User: The target is a GNAT family N-acetyltransferase from Varibaculum: MSTPMQIRQAETARDMLDIFATRRAVFHLEQGISLDREIDDIDFAQGTIHLLGEDASGTIAAARISPPKIGIPSDLAEMFPQLPRDTITGKLGRFAVLPAARGCGNGKELVLGAERLALSNWGSSEGGGVVLLQVAAQAPVIGFYQKLGYRLVTSRDPYLDAGIEHRDLVKLVEPQASVVQFPGRWL

The starting design is a 66-residue minibinder: MLEAVQDYLREVVSSGESNEEKIKKIEELLKELEEAFEGSDDDDKEMLKYMIGLVKKIIRLLRKNQ

Here is the predicted structure of the unmutated complex.
């Protein structure tokens, strides 16, 4: 088993340079997405969380958590009728893992790391201790998100973005069940 | 060109200079990129727009951490 990627929130200008280089390698160079769409207004918005994954070689992964919104869109509220009206809703995106770092679980760890950061930053008592997270998944990777507990938002139609079919998925992220295990055996 | 901009930004942000001095250098770069953008054709505008966005984000982070 390879050494796990370490995930952290970006703090410095150097971190952001590495994040943008990682995103460009995956989205522009590999997938052919136009550079003029790569850096957008969300990258500059207050409350956006950027994160990176690193190993001994440097930065190998990047992700973005859009600024949170207070409240649940009505179609999502139908999927989660017990949630308080003021539940924090967020959106995850810009998931990039360099090709050489794929095939060893880094994509899963990146999504789970983004969930933990969103929860730790927004899952306070004000948000009911949970966060509702959305992703826009390219069609080939919908199954990947479903295995991580994401559900299709069936009220929303598939759509094309950059010629690729996308679907919206959503997951209610709660404090981990492993919190009930005895702390002395962990960490 | 893009590689050169990234290398320069990496050098500036990693230097021992103050954030104010780093910002000054990077603002000079931003002006050059914006001038090049105005005079460029469509093919170059995509790359220049990306570089401008990158430089602006870096300046913003340096100002936040002053």
């Amino acid at each position: 088993m390879s050494t796990p990627m370490q995930i952290r929130q970006a703090e410095t200008a150097r971190d952001m340079l590495d994040i943008f280089a990682t995103r460009r390698a995956v989205f522009h160079l590999e997938q052919g997405i136009s550079l003029d769409r790569e850096i957008d207004d969300i990258d500059f918005a207050q409350g956006t969380i950027h994160l990176l994954g690193e190993d001994a070689s440097g930065t190998i992964a990047a992700a973005r958590i859009s600024p949170p919104k207070i409240g649940i869109p009505s179609d999502l509220a139908e999927m989660f009728p017990q949630l308080p009206r003021d539940t924090i809703t967020g959106k995850l995106g810009r998931f990039a893992v360099l090709p050489a770092a794929r095939g060893c679980g880094n994509g899963k760890e990146l999504v789970l790391g983004a969930e933990r950061l969103a929860l730790s930053n927004w899952g306070s008592s004000e948000g009911g201790g949970v966060v509702l997270l959305q992703v826009a998944a390219q069609a080939p990777v919908i199954g990947f998100y479903q295995k991580l507990g994401y559900r299709l938002v069936t009220s929303r139609d598939p759509y094309l973005d950059a010629g690729i079919e996308h679907r919206d998925l959503v997951k209610l992220v709660e404090p981990q069940a492993s919190v009930v295990q005895f702390p002395g055996r962990w960490l | 060109m893009l590689e050169a901009v990234q290398d320069y930004l990496r050098e500036v942000v990693s230097s021992g200079e103050s954030n104010e001095e780093k910002i000054k250098k990077i603002e000079e770069l931003l002006k050059e990129l914006e001038e090049a953008f105005e005079g460029s054709d469509d093919d170059d505008k995509e790359m220049l727009k990306y570089m401008i966005g990158l430089v602006k984000k870096i300046i913003r982070l340096l100002r936040k951490n002053q």

Where do they meet?

Model: The site is mostly helical. Binder helix 1 lies against target Ala13, Arg14, Leu17, Asp18 and Arg24. Helix 3 covers a hydrophobic stretch including target Met16, Phe20, Leu35, Ile39 and Phe44, bordered by acidic Asp36. The structures are models, so every effect on binding is a prediction rather than a measurement.

User: What do the binder substitutions G53W and L62M do?

Model: The variant ranks far worse than the starting design, with no reliable placement on the target. In helix 3, binder Gly53 grazes target Ile39 and Phe44, while Leu62 rests on target Ala13. Tryptophan may be too bulky, but neither substitution is tested alone.

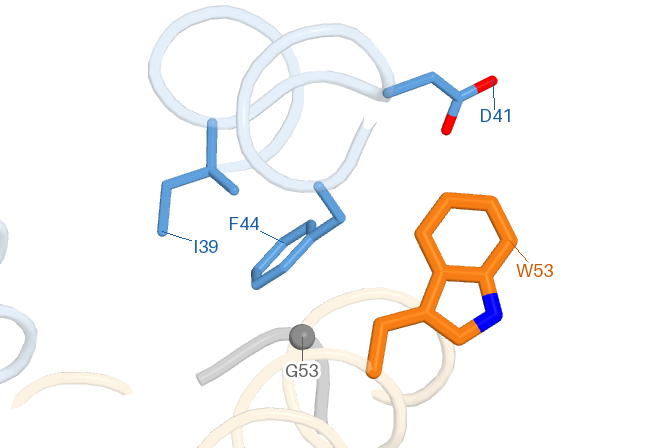
G53W near target Ile39 and Phe44, with the old residue gray, the new one orange and target residues blue. These views use one predicted model apiece and draw its polar contacts as dashes; a bond that most other predictions lack is treated as absent in the text.

User: And L9Q with K49A?

Model: The predicted effect is strongly negative, and the binding arrangement becomes uncertain. Binder Leu9, in helix 1, lies against target Leu17, whereas Lys49, in helix 3, only brushes target Asp36. Making a hydrophobic contact polar is one possible cause.

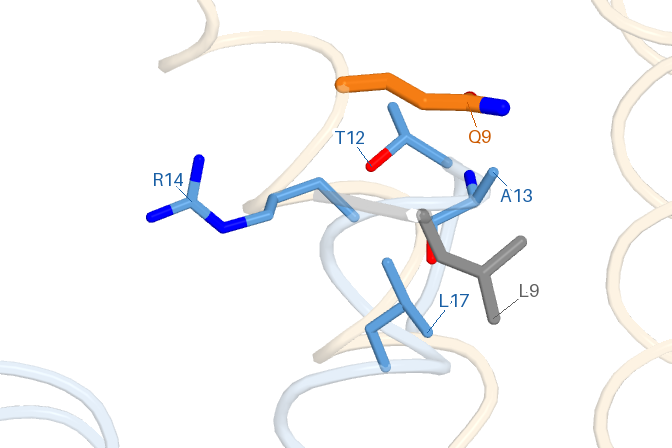
L9Q near target Leu17, overlaid on the earlier pose.

User: What about L9Y with L54P?

Model: This ranks far worse, without a dependable pose. Binder Leu9 and Leu54 both contact target Leu17, and Leu54 also meets target Phe20. Proline could distort helix 3, and the larger tyrosine may fit poorly.

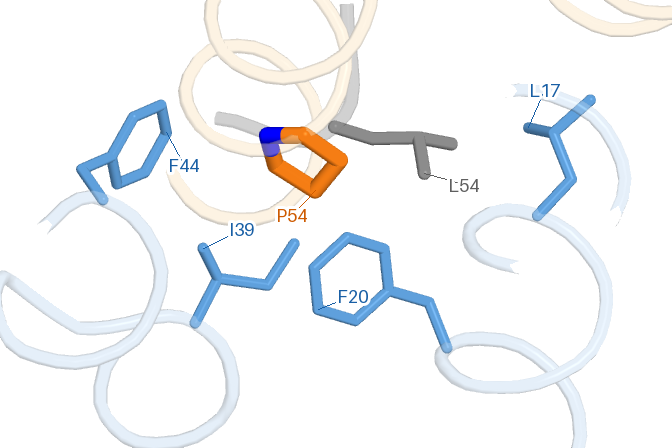
L54P near target Leu17 and Phe20, overlaid on the earlier pose.

User: How does I58E fare?

Model: It is predicted to destabilize the complex greatly, leaving no trustworthy pose. Binder Ile58, in helix 3, sits against target Ala13 and Leu17, a nonpolar patch where burying a carboxylate is probably costly.

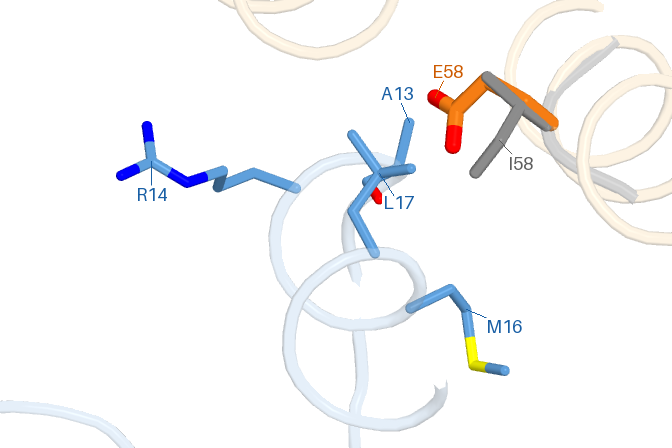
I58E near target Ala13 and Leu17, overlaid on the earlier pose.

User: And S14V, K56Q and I58H together?

Model: They rank far worse, and the new contacts are uncertain. Binder Ser14 hydrogen-bonds to target Arg14, which a valine side chain cannot do. Glutamine replaces a lysine lying on target Phe44, and histidine brings polarity to the patch under binder Ile58. Any could contribute.

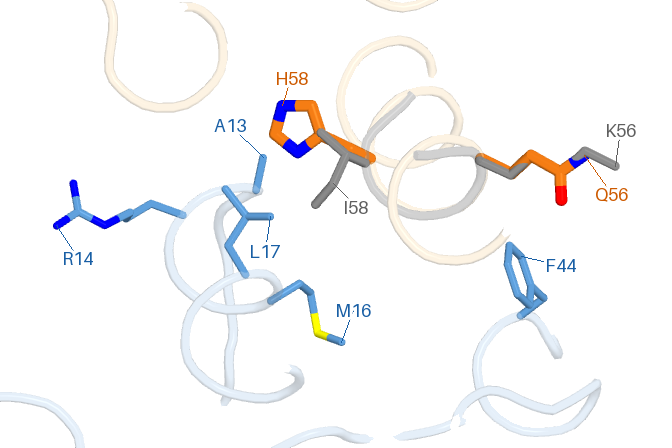
I58H and K56Q near target Ala13, Leu17 and Phe44, overlaid on the earlier pose.

User: What happens with L9F and G53E?

Model: The pair is predicted to destabilize the complex severely, and the binder has no clear placement. Phenylalanine may crowd target Leu17, while glutamate puts a charge where glycine skims nonpolar target Ile39 and Phe44. Their effects cannot be separated.

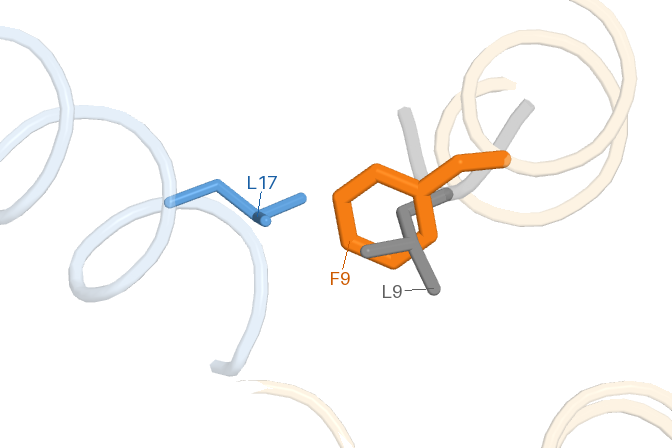
L9F near target Leu17, overlaid on the earlier pose.

User: What does I58M do?

Model: The predicted effect is strongly negative, again without a credible pose. Methionine is nonpolar, so hydrophobicity alone seems insufficient. Isoleucine's branched shape may matter against target Ala13 and Leu17.

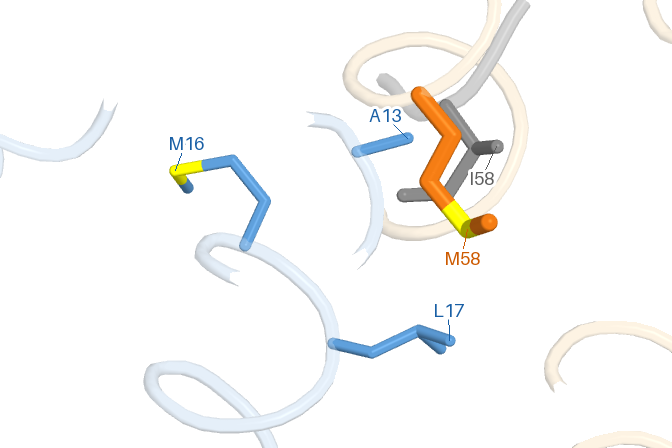
I58M near target Ala13, Met16 and Leu17.

User: And L2N?

Model: It ranks far worse, so the starting design remains the best design so far. Binder Leu2, at the start of helix 1, leans on target Arg24, whereas asparagine makes no lasting contact. The shorter, polar side chain probably cannot cover the arginine as leucine does.

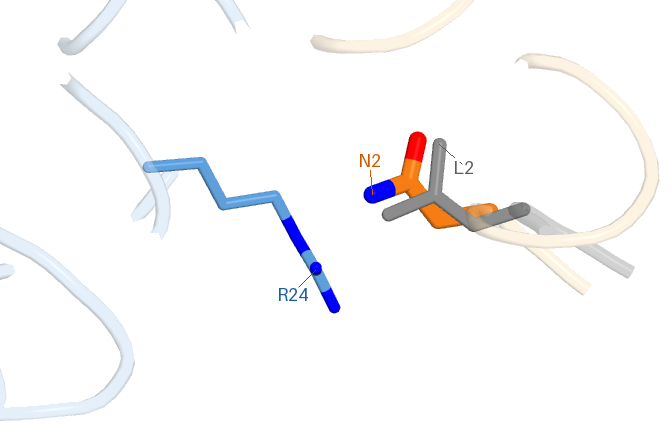
L2N near target Arg24.

User: How about E46K?

Model: This variant ranks far better and becomes the best design so far. In helix 3, binder Glu46 hydrogen-bonds to target Ser34 and the Leu35 backbone, but its negative charge lies close to target Asp36. Lysine gives up those bonds and rests against Asp36. Binder Lys49 also settles onto that aspartate, and binder Gln6 gains a hydrogen bond to the target Leu17 backbone. Relief of charge repulsion is a plausible contributor.

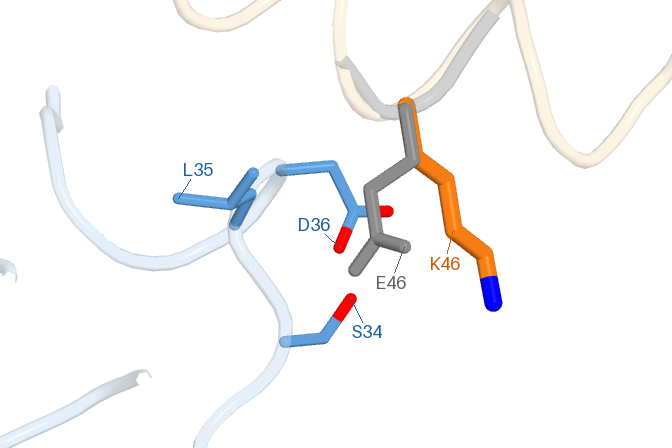
E46K near target Ser34, Leu35 and Asp36.

User: From there, what do V13R, K46M and L54K do?

Model: Their predicted effect is strongly negative, with no convincing bound arrangement. Binder Val13, in helix 1, contacts target Ala13, Arg14 and Leu17, and binder Leu54 covers target Leu17 and Phe20. Both nonpolar residues become charged, while methionine removes the positive charge beside target Asp36. Each change could be costly.

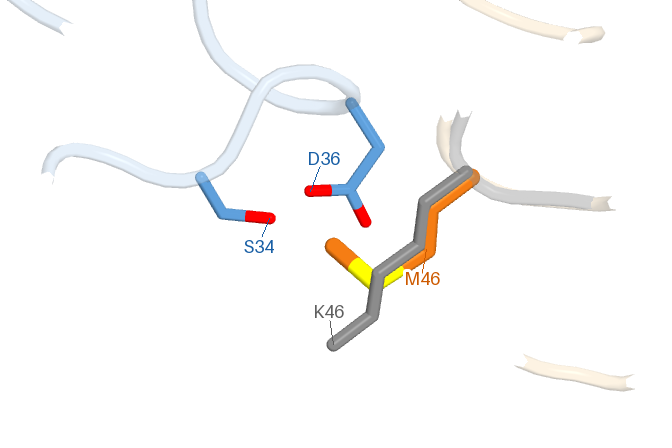
K46M near target Ser34 and Asp36, overlaid on the earlier pose.

User: And L9S alone?

Model: It ranks worse. Serine still touches target Leu17, but neighboring contacts shift: binder Leu2 leaves target Arg24 for Leu35 and Ile39, and binder Gln6 loses its bond to the target Leu17 backbone. Leucine's size and nonpolar surface may help seat helix 1.

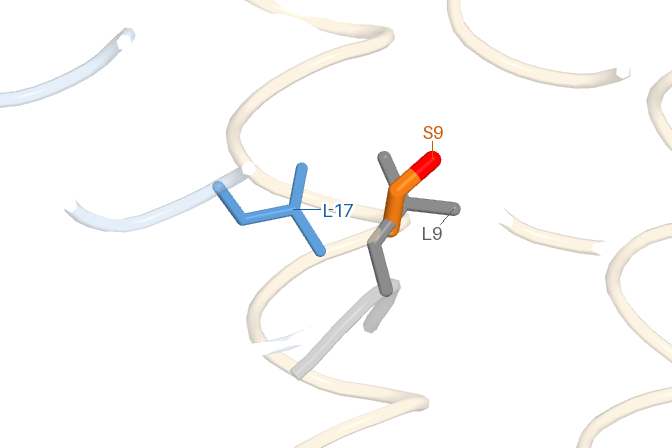
L9S near target Leu17.

User: What about E3D with R10Y?

Model: The pair is predicted to stabilize the complex, and both helix 1 substitutions join Lys46 in the best design so far. Binder Glu3 has no persistent contact, whereas Asp3 forms a salt bridge with target Arg24. Binder Arg10 pairs with target Asp18 but sits near positively charged target Arg14. Tyrosine removes that like-charge encounter, lies against target Arg14 and Leu17, and hydrogen-bonds to Asp18. Either substitution, or both, could account for the gain.

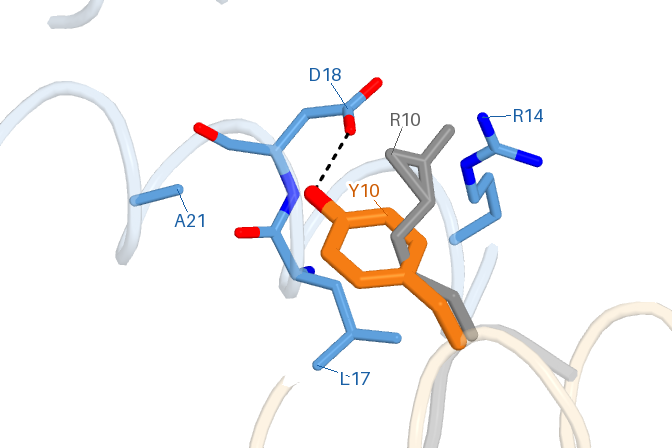
R10Y near target Arg14, Leu17 and Asp18.

User: How do K46F, G53A and R60K fare?

Model: The predicted effect is negative. Binder Ala53 reaches target Phe44, and binder Phe46 still touches target Asp36, though without a complementary charge. Binder Arg60, in helix 3, lies on target Phe44 and hydrogen-bonds to its backbone, and lysine keeps neither interaction. Binder Met47 and Lys49 also lose contact with target Leu35 and Asp36, respectively. These losses may outweigh the added packing.

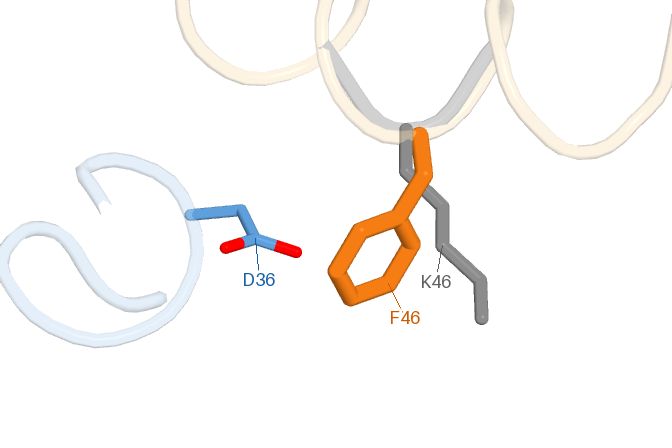
K46F near target Asp36, with the earlier binder overlaid on the new pose.

User: And G53S, L61A and N65E?

Model: This variant ranks better, so all three helix 3 substitutions carry forward. Binder Ser53 fits against target Ile39 and Phe44, which glycine hardly reaches. Binder Ala61 keeps leucine's contact with target Ala13 but not Met16. At binder position 65, asparagine's hydrogen bond to the target Glu11 backbone gives way to glutamate touching target Thr12 and bonding to the Ala13 backbone. Filling a small gap and anchoring the helix end may both help, but no substitution is isolated.

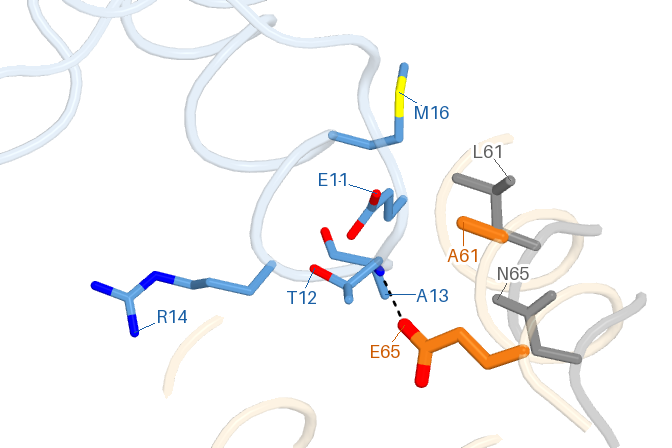
L61A and N65E near target Glu11, Thr12, Ala13 and Met16.

User: What happens with Y10H, K46D and Y50R?

Model: They are predicted to destabilize the complex. Binder His10 retains contacts with target Leu17 and Asp18 but loses Arg14, and binder Asp46 no longer engages target Asp36. Binder Tyr50, in helix 3, spans target Arg24, Leu35, Glu38 and Ile39. Arginine instead meets target Ile39 and Asp40 and forms a salt bridge with Asp41. The new polar contacts apparently do not make up for the lost packing.

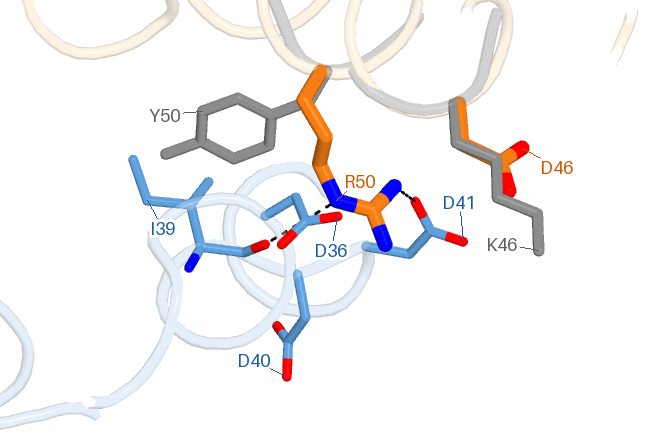
Y50R and K46D near target Asp36, Ile39, Asp40 and Asp41, with the earlier binder overlaid on the new pose.

User: What about K46E, K57I and R60F?

Model: The ranking is essentially unchanged, and the best design so far stays. In helix 3, binder Ile57 covers target Met16, Phe20 and Phe44 as lysine does, and binder Phe60 stays on target Phe44, though the hydrogen bonds to the target Asp43 and Phe44 backbones disappear. Binder Glu46 regains its bond to the target Leu35 backbone, along with the like charge beside Asp36. Given the earlier effect of E46K, the two hydrophobic substitutions may be offsetting its reversal, but the contacts do not settle this.

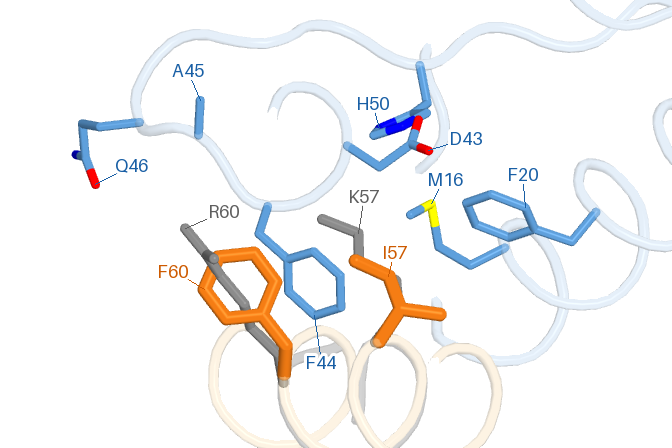
K57I and R60F near target Met16, Phe20, Asp43 and Phe44.

User: And L2F?

Model: The predicted effect is about neutral, and leucine is retained. Binder Leu2 now touches target Arg24 and Leu35, while phenylalanine touches only Arg24, and the salt bridge from binder Asp3 is lost. Compared with L2N, this suggests that a sizable nonpolar side chain against the arginine is what counts.

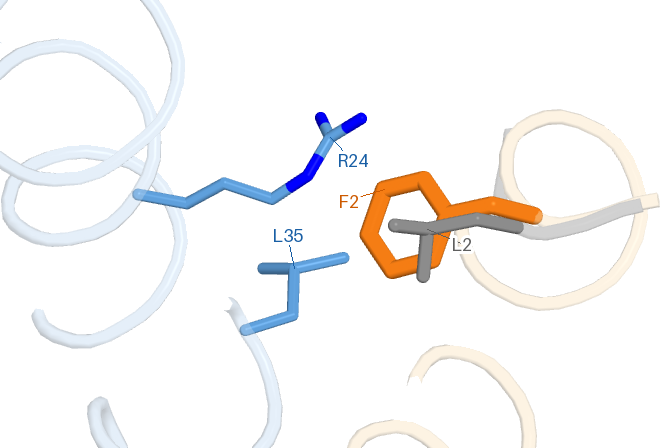
L2F near target Arg24 and Leu35.

User: Which design is best overall?

Model: The one carrying E3D, R10Y, E46K, G53S, L61A and N65E. It ranks far better than the start, and its interface is predicted with confidence. Its sequence is: MLDAVQDYLYEVVSSGESNEEKIKKIEELLKELEEAFEGSDDDDKKMLKYMISLVKKIIRALRKEQ

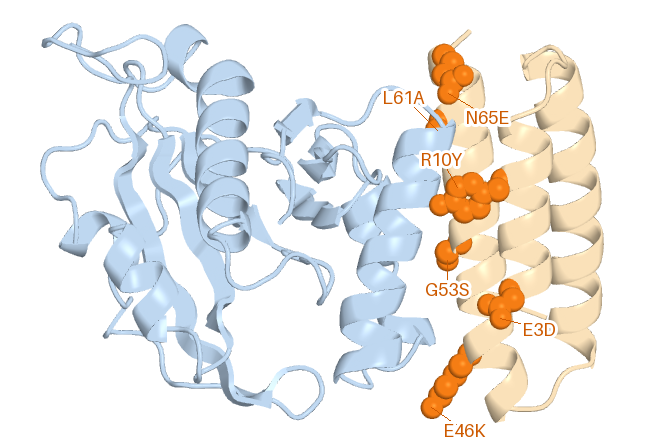
The whole final complex, with the target pale blue, the binder pale orange and side chains that differ from the start as orange spheres.

User: What does this target want from a binder?

Model: The predictions favor a closely fitted nonpolar center: binder Leu9, Val13, Leu54 and Ile58 over target Ala13, Met16, Leu17 and Phe20, with binder Tyr50 across target Leu35 and Ile39. Single substitutions support Leu9, Ile58 and a large hydrophobic residue at binder position 2.

Around that center, they favor lysine at binder position 46 beside target Asp36. Combined substitutions also support binder Asp3 facing target Arg24, binder Tyr10 by target Arg14 and Asp18, small residues at binder positions 53 and 61, and binder Glu65 at the target Ala13 backbone. Binder positions 57 and 60 appear to accept different side chains that keep covering target Phe44.

They disfavor charge or polarity in the nonpolar center and even a change of shape at position 58. Less certainly, they also disfavor bulk at position 53 and proline within helix 3.